Single substitutions in a nanobody directed at a bacterial DUF1508 domain-containing protein

Target sequence: MFEVFQSESTGKFYFRLKAGNGEVILQSQAYKDKSGALNGVESVKKNGASEDNFETKEAANGKGYFLLKAGNGQTIGQSQQYKTASGLKNGIQSIIKNSGGEVKDLTA

Starting nanobody (VHH) sequence: EVQLLESGGGEVQPGGSLRLSCAASGFDIEFQWMSWYRQAPGKQREWVSTISFDGHTEYAESVKGRFTISRDNAKNTLYLQMSSLRAEDTAVYYCATLAFAPDGGGRSRIKEYWGQGTLVTVKP

The target is a bacterial DUF1508 domain-containing protein, or possibly one domain of it. The site spans strand residues, including Phe5, Ser7, Tyr14, Tyr65, Leu67 and Gln78, and loop residues, including Gln29, Ala60, Asn61, Thr75 and Ser79 to Gln81. The binder meets this surface with all three complementarity-determining regions (CDRs) and part of its framework. Residues are numbered sequentially along each chain, without an antibody numbering scheme.

Every structure and outcome described here is computed rather than measured. Each trial makes one substitution in the parent sequence, meaning the best design so far, and is compared with it.

Trial 1. The CDR1 substitution p.Trp33Tyr is expected to enhance affinity. Tryptophan rests against target Gln80 and Gln81 and hydrogen-bonds to the backbone of Ser79. Tyrosine keeps the packing but bonds instead to Gln80 and the backbone of Gln81. A smaller ring tipped with a hydroxyl appears to suit this polar loop, and Tyr33 enters the parent sequence.

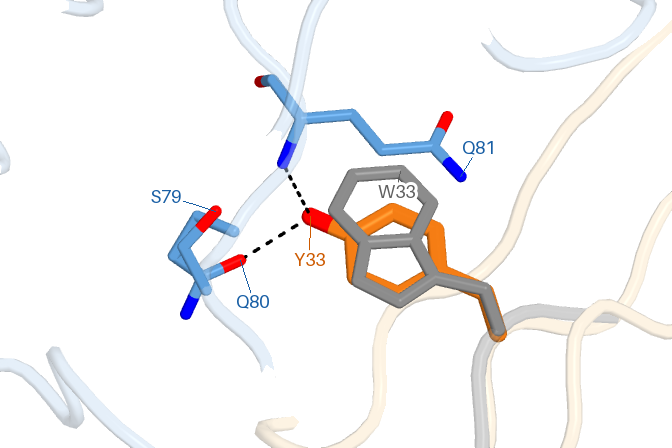
The p.Trp33Tyr substitution beside target Ser79, Gln80 and Gln81, with the old side chain in gray, the new one in orange and target residues in blue. Dashes in these pictures mark polar contacts in a single prediction; the description keeps to bonds found in a majority of the models.

Trial 2. With p.Phe31Leu, also in CDR1, the modelled interface deteriorates sharply. Phenylalanine lies against target Phe5, Ser7 and Tyr14, whereas leucine touches Phe5, Tyr14 and Gln27. Binder Asp28 also loses its packing with target Tyr14, as does binder Phe53 with target Val24. The two aromatic target residues probably pair better with a flat ring than with a branched chain, and Phe31 is retained.

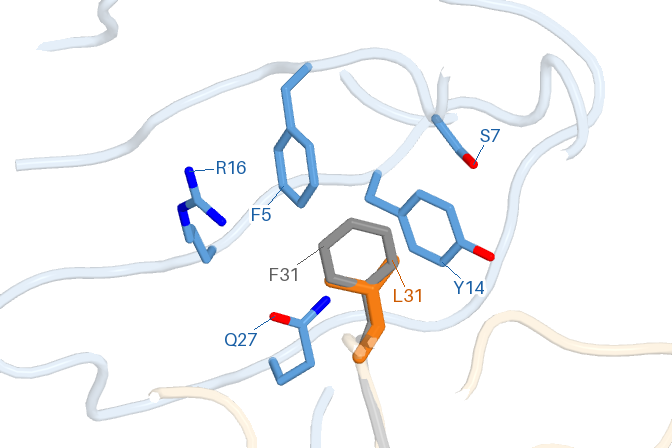
The p.Phe31Leu substitution with target Phe5, Ser7, Tyr14, Arg16 and Gln27.

Trial 3. Introducing p.Tyr33Asp in CDR1 makes the design far less likely to bind, by the model. The variant cannot be placed on the target with confidence, so its contacts are unknown. A short carboxylate presumably cannot supply the packing and hydrogen bonds that tyrosine offers target Gln80 and Gln81. The parent sequence keeps Tyr33.

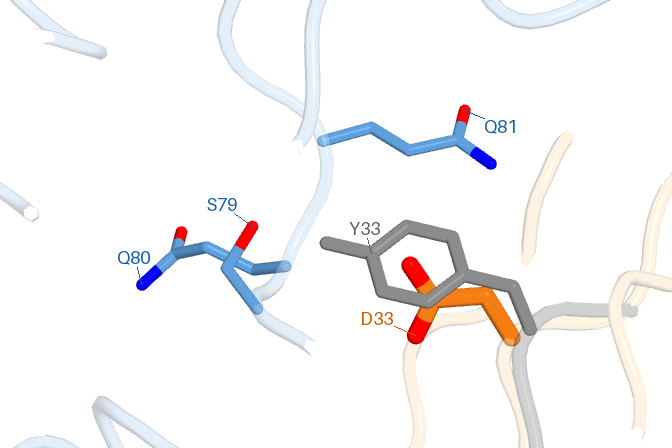
The p.Tyr33Asp substitution with target Ser79, Gln80 and Gln81.

Trial 4. In CDR3, p.Glu112Phe gives a predicted loss. Glutamate lies against target Ala60 and hydrogen-bonds to its backbone, while phenylalanine finds no lasting partner. The binder framework is affected too: Tyr37 loses its packing and hydrogen bond with target Asn61, and Trp114 leaves target Ala60. The bulky ring may disturb how this target loop seats against the framework, and Glu112 stays.

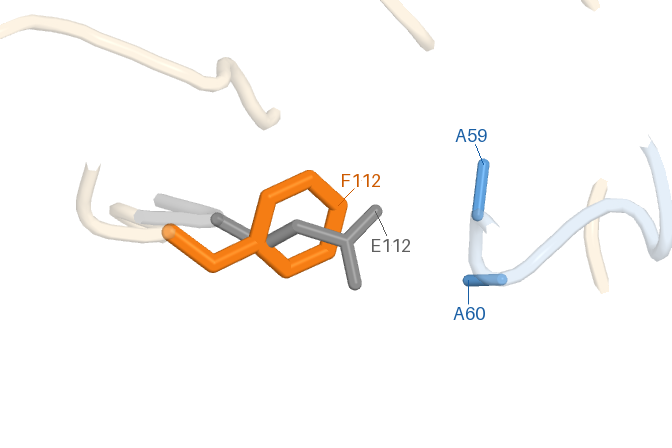
The p.Glu112Phe substitution near target Ala59 and Ala60.

Trial 5. The CDR3 substitution p.Ser108Asn leaves predicted affinity essentially unchanged. Serine hydrogen-bonds to target Gln29 and, through its own backbone, to Thr75, whereas asparagine only grazes both. These bonds therefore seem to contribute little net stability, perhaps because water can replace them. The substitution is not carried forward.

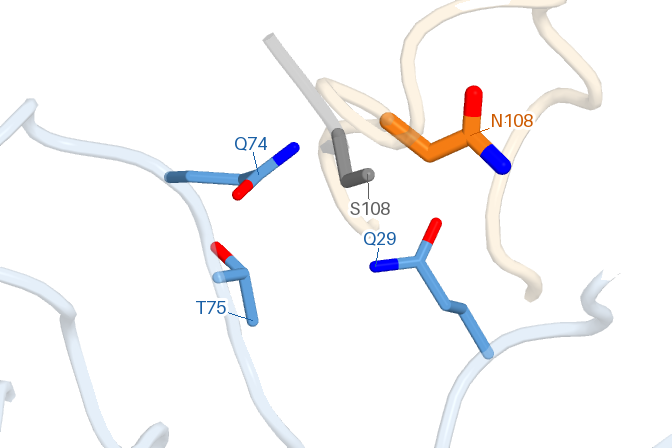
The p.Ser108Asn substitution with target Gln29, Gln74 and Thr75.

Trial 6. With p.Ile110Val in CDR3, the modelled interface improves. Isoleucine contacts target Tyr65, Leu67 and Gln78, while valine, one carbon smaller, contacts only Leu67 in this model. The contacts alone do not explain the gain, although the smaller branched side chain may fit with less crowding. Val110 joins Tyr33 in the parent sequence.

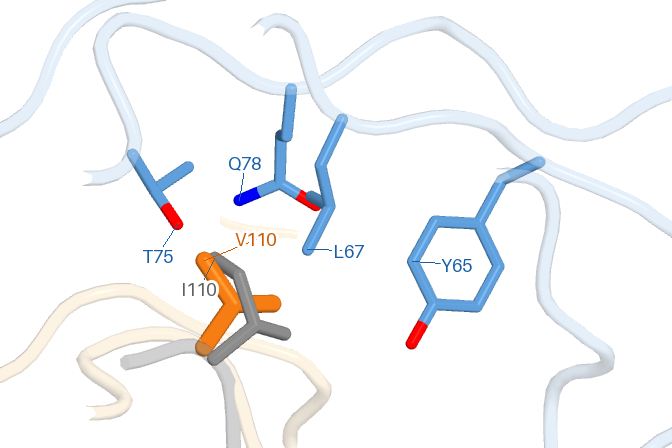
The p.Ile110Val substitution with target Tyr65, Leu67, Thr75 and Gln78.

Trial 7. The CDR3 substitution p.Phe100Gly is expected to reduce affinity greatly. The phenyl ring covers target Ser28, Gln29, Thr75, Gly77 and Gln78, and glycine maintains no contact in its place. A new contact between binder Val110 and target Thr75 does not compensate. Removing so much packing surface is the likely cause, possibly compounded by a more flexible loop, and Phe100 is kept.

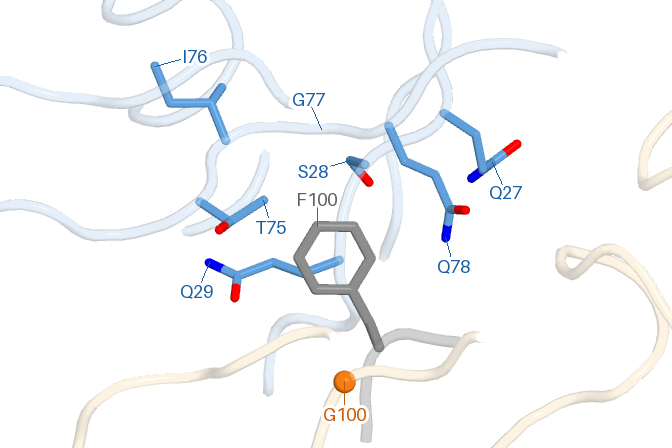
The p.Phe100Gly substitution with target Gln27 to Gln29 and Thr75 to Gln78.

Trial 8. The variant carrying p.Phe31Ile in CDR1 is less likely to bind, by the model. Like leucine, isoleucine stays against target Phe5 and Tyr14 and exchanges Ser7 for Gln27. Neither aliphatic residue matches phenylalanine, which suggests that ring shape matters here in addition to hydrophobicity. The parent sequence is unchanged.

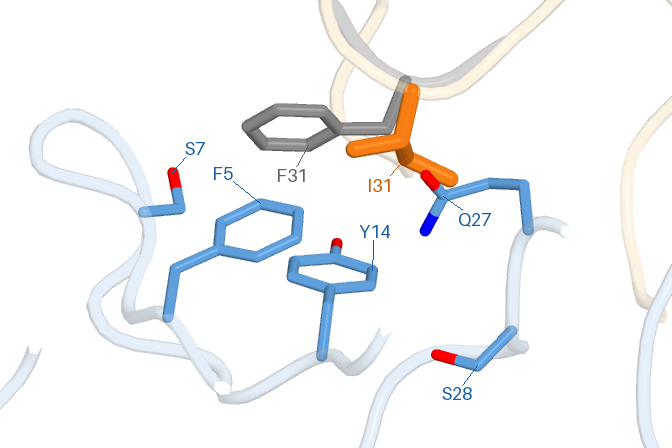
The p.Phe31Ile substitution with target Phe5, Ser7, Tyr14, Gln27 and Ser28.

Trial 9. The charge reversal p.Arg109Asp in CDR3 gives a predicted gain. Arginine has no persistent target contact, whereas aspartate forms a salt bridge with target Lys69 and a hydrogen bond with Thr75. Placing a negative charge beside the lysine, where the binder previously carried a positive one, plausibly accounts for the result. Asp109 is carried forward with Tyr33 and Val110.

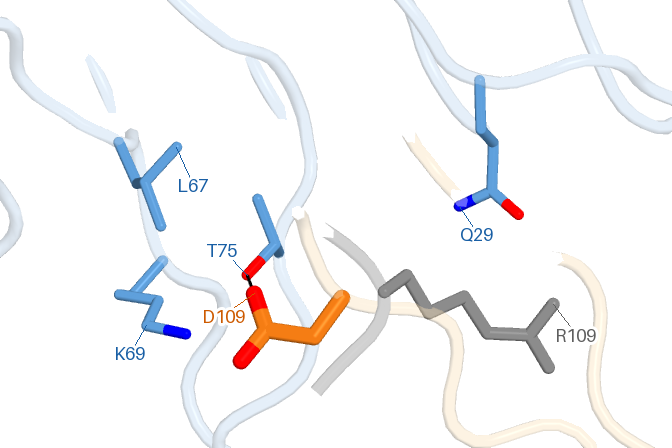
The p.Arg109Asp substitution with target Gln29, Leu67, Lys69 and Thr75.

Trial 10. With p.Ser108Thr in CDR3, the modelled interface is about as favorable as before. The serine hydrogen bond to target Gln29 gives way to packing, and the threonine backbone bonds to target Gln74 and the backbone of Thr75. Binder Asp28 gains a hydrogen bond to target Ser9, while binder Asn73 and Gly106 lose their backbone bonds to target Ser9 and Gln74, respectively. These exchanges appear to cancel, and Ser108 remains.

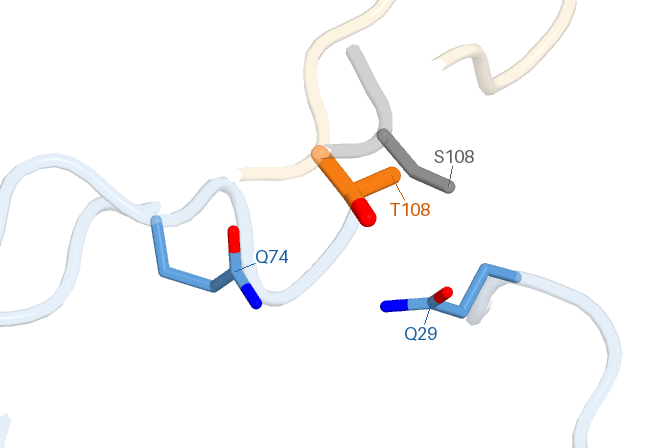
The p.Ser108Thr substitution beside target Gln29 and Gln74.

Trial 11. The charge reversal p.Asp28Arg in CDR1 gives a large predicted loss. Aspartate hydrogen-bonds to target Ser7, Thr10 and Tyr14 and packs against the latter two; arginine keeps only the Thr10 packing and bonds to Ser9. Binder Phe31 also loses contact with target Ser7, and binder Asn73 its backbone bond to target Ser9. The cluster of target hydroxyls seems to call for a compact acceptor, a role that a long, positively charged donor cannot fill. Asp28 is retained.

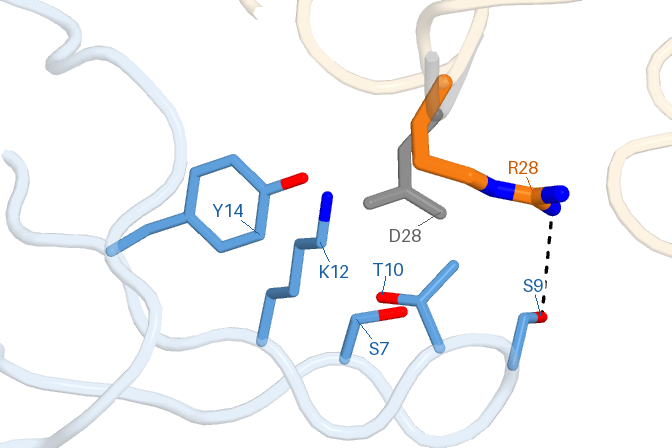
The p.Asp28Arg substitution with target Ser7, Ser9, Thr10, Lys12 and Tyr14.

Trial 12. After p.Phe53Tyr in CDR2, the design is about equally likely to bind, by the model. Both rings lie against target Gln27, Ser79 and Gln80, but tyrosine trades contact with Gln78 for Val24 and hydrogen-bonds to the backbones of Val24 and Gln80. Meanwhile, binder Tyr33 and Asp54 lose their hydrogen bonds to target Gln80. The new bonds may merely offset the lost ones, and the parent sequence keeps Phe53.

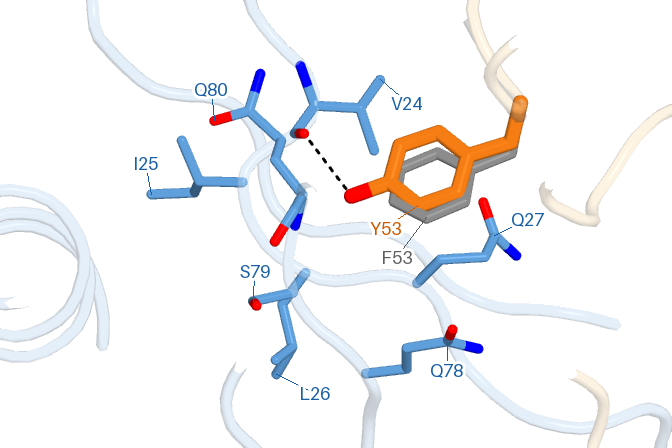
The p.Phe53Tyr substitution with target Val24 to Gln27 and Gln78 to Gln80.

Trial 13. The CDR1 substitution p.Tyr33Asp, now made in a parent sequence containing Asp109 and Val110, is expected to reduce affinity. Aspartate only brushes target Gln81, giving up the packing and hydrogen bonds of tyrosine with Gln80 and Gln81. Binder Gln32 and Phe53 also disengage from target Gln78, and binder Asp54 loses its bond to target Gln80. Tyr33 thus seems to help seat its neighbors as well, and it stays.

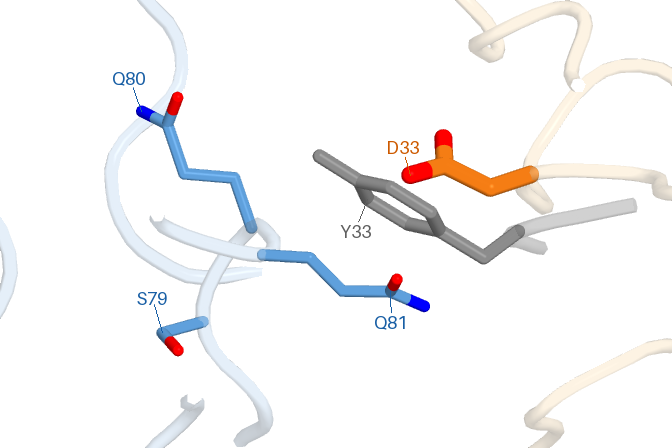
The p.Tyr33Asp substitution in the later parent sequence, with target Ser79, Gln80 and Gln81.

Trial 14. With p.Phe31Arg in CDR1, the modelled interface deteriorates markedly. Arginine still touches target Phe5 and Tyr14, but loses Ser7 and brings its positive charge close to target Arg16. Binder Tyr33 loses its bond to target Gln80, binder Phe53 leaves target Gln78, and target Ser9 bonds to binder Asp28 in place of Asn73. Charge repulsion probably adds to the cost of removing the ring, already seen with leucine and isoleucine. Phe31 is kept.

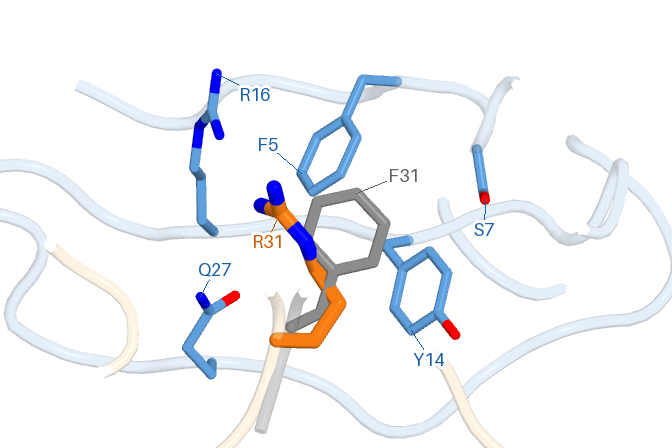
The p.Phe31Arg substitution with target Phe5, Ser7, Tyr14, Arg16 and Gln27.

Trial 15. In CDR3, p.Asp109Glu produces no appreciable change in predicted affinity. Glutamate holds neither the salt bridge to target Lys69 nor the hydrogen bond to Thr75, so direct contacts do not explain the tolerance. Its negative charge may still attract the lysine without a fixed pairing. Asp109 remains in the parent sequence.

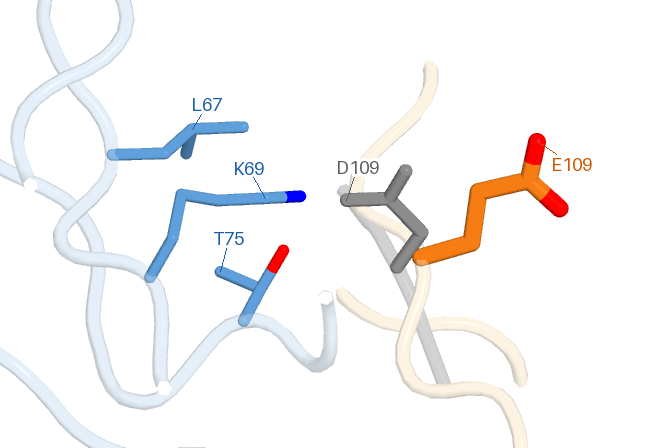
The p.Asp109Glu substitution with target Leu67, Lys69 and Thr75.

Trial 16. The CDR3 substitution p.Gly106Thr is expected to leave affinity much as it is. The glycine backbone hydrogen-bonds to target Gln74, while threonine makes no consistent contact. That bond appears dispensable, in keeping with its loss in trial 10. The substitution is not adopted.

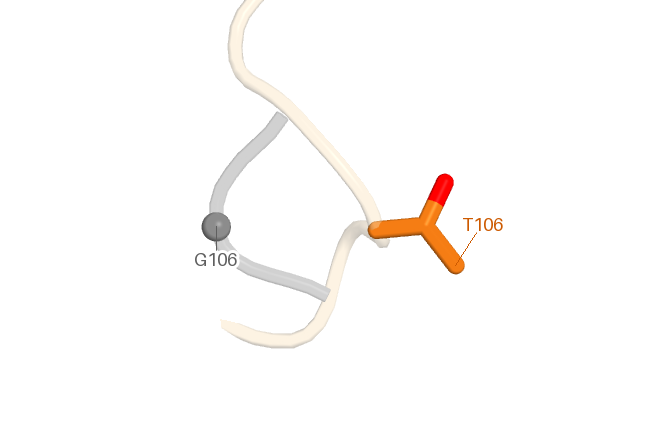
The p.Gly106Thr substitution with the previous binder superimposed on the new pose and no target residue near enough to be drawn.

Trial 17. Introducing p.Phe100Ile in CDR3 makes the design less likely to bind, by the model. Isoleucine preserves contact with target Gln29, Thr75 and Gly77 but does not reach Ser28 or Gln78. Hydrogen bonds from binder Gln32 to target Gln78 and from binder Asp109 to target Thr75 disappear, although the backbone of binder Ser108 gains one to Thr75. Partial coverage of the patch may explain why the loss is milder than with glycine. Phe100 is retained.

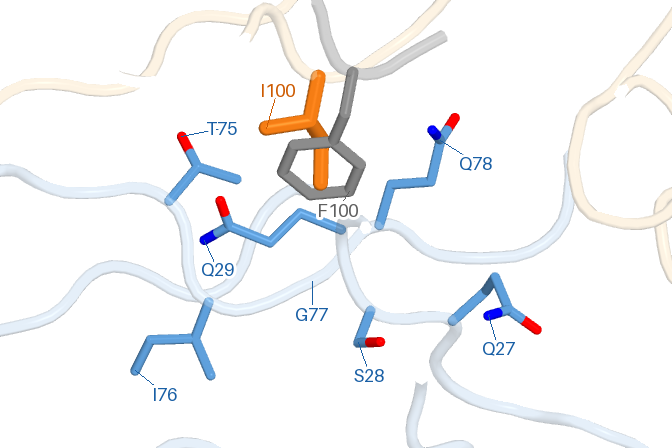
The p.Phe100Ile substitution with target Gln27 to Gln29 and Thr75 to Gln78.

Trial 18. In CDR3, p.Asp109Gln results in a predicted loss. Neutral glutamine cannot form the salt bridge to target Lys69 and makes only marginal contact with Thr75, while binder Val110 loses a contact with target Gln78. Because the similarly sized glutamate is tolerated, negative charge is probably the important property here. The parent sequence keeps Asp109.

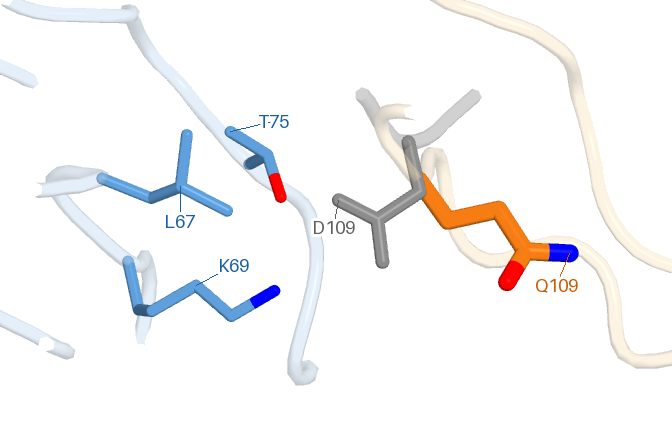
The p.Asp109Gln substitution with target Leu67, Lys69 and Thr75.

The best design overall is the one from trial 9, which combines p.Trp33Tyr, p.Arg109Asp and p.Ile110Val. Its interface is predicted with confidence, and by the model it is far more likely to bind than the starting nanobody.

Final nanobody sequence: EVQLLESGGGEVQPGGSLRLSCAASGFDIEFQYMSWYRQAPGKQREWVSTISFDGHTEYAESVKGRFTISRDNAKNTLYLQMSSLRAEDTAVYYCATLAFAPDGGGRSDVKEYWGQGTLVTVKP

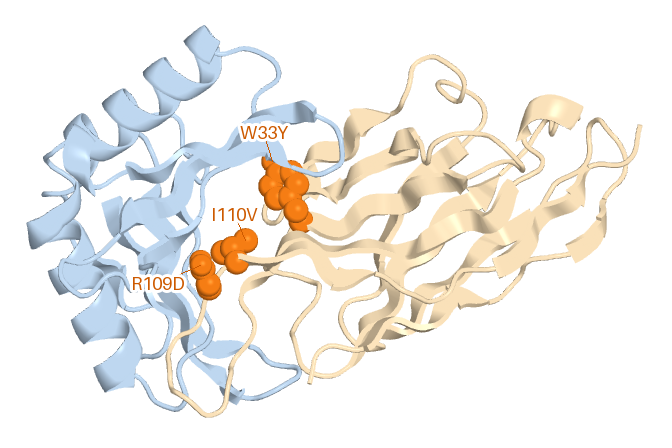
The whole final complex, with the target in pale blue, the binder in pale orange and the side chains that differ from the start as orange spheres.

Against this target, the predictions favor aromatic side chains at three binder positions: phenylalanine at 31 against target Phe5 and Tyr14, tyrosine at 33 along target Gln80 and Gln81, and phenylalanine at 100 across the patch around target Gln29 and Gly77. They also favor aspartate at binder position 28, facing the hydroxyls of target Ser7, Thr10 and Tyr14, and either acidic residue at 109, near target Lys69. Valine is preferred to isoleucine at 110, beside target Leu67, and glutamate to phenylalanine at 112, beside target Ala60. Binder position 53 accepts phenylalanine or tyrosine, and positions 106 and 108 tolerate the small polar replacements tried without predicted benefit. The changes to avoid, by the model, are removing the ring at 31, 33 or 100, placing arginine at 28 or 31, introducing a bulky ring at 112, and giving up the negative charge at 109.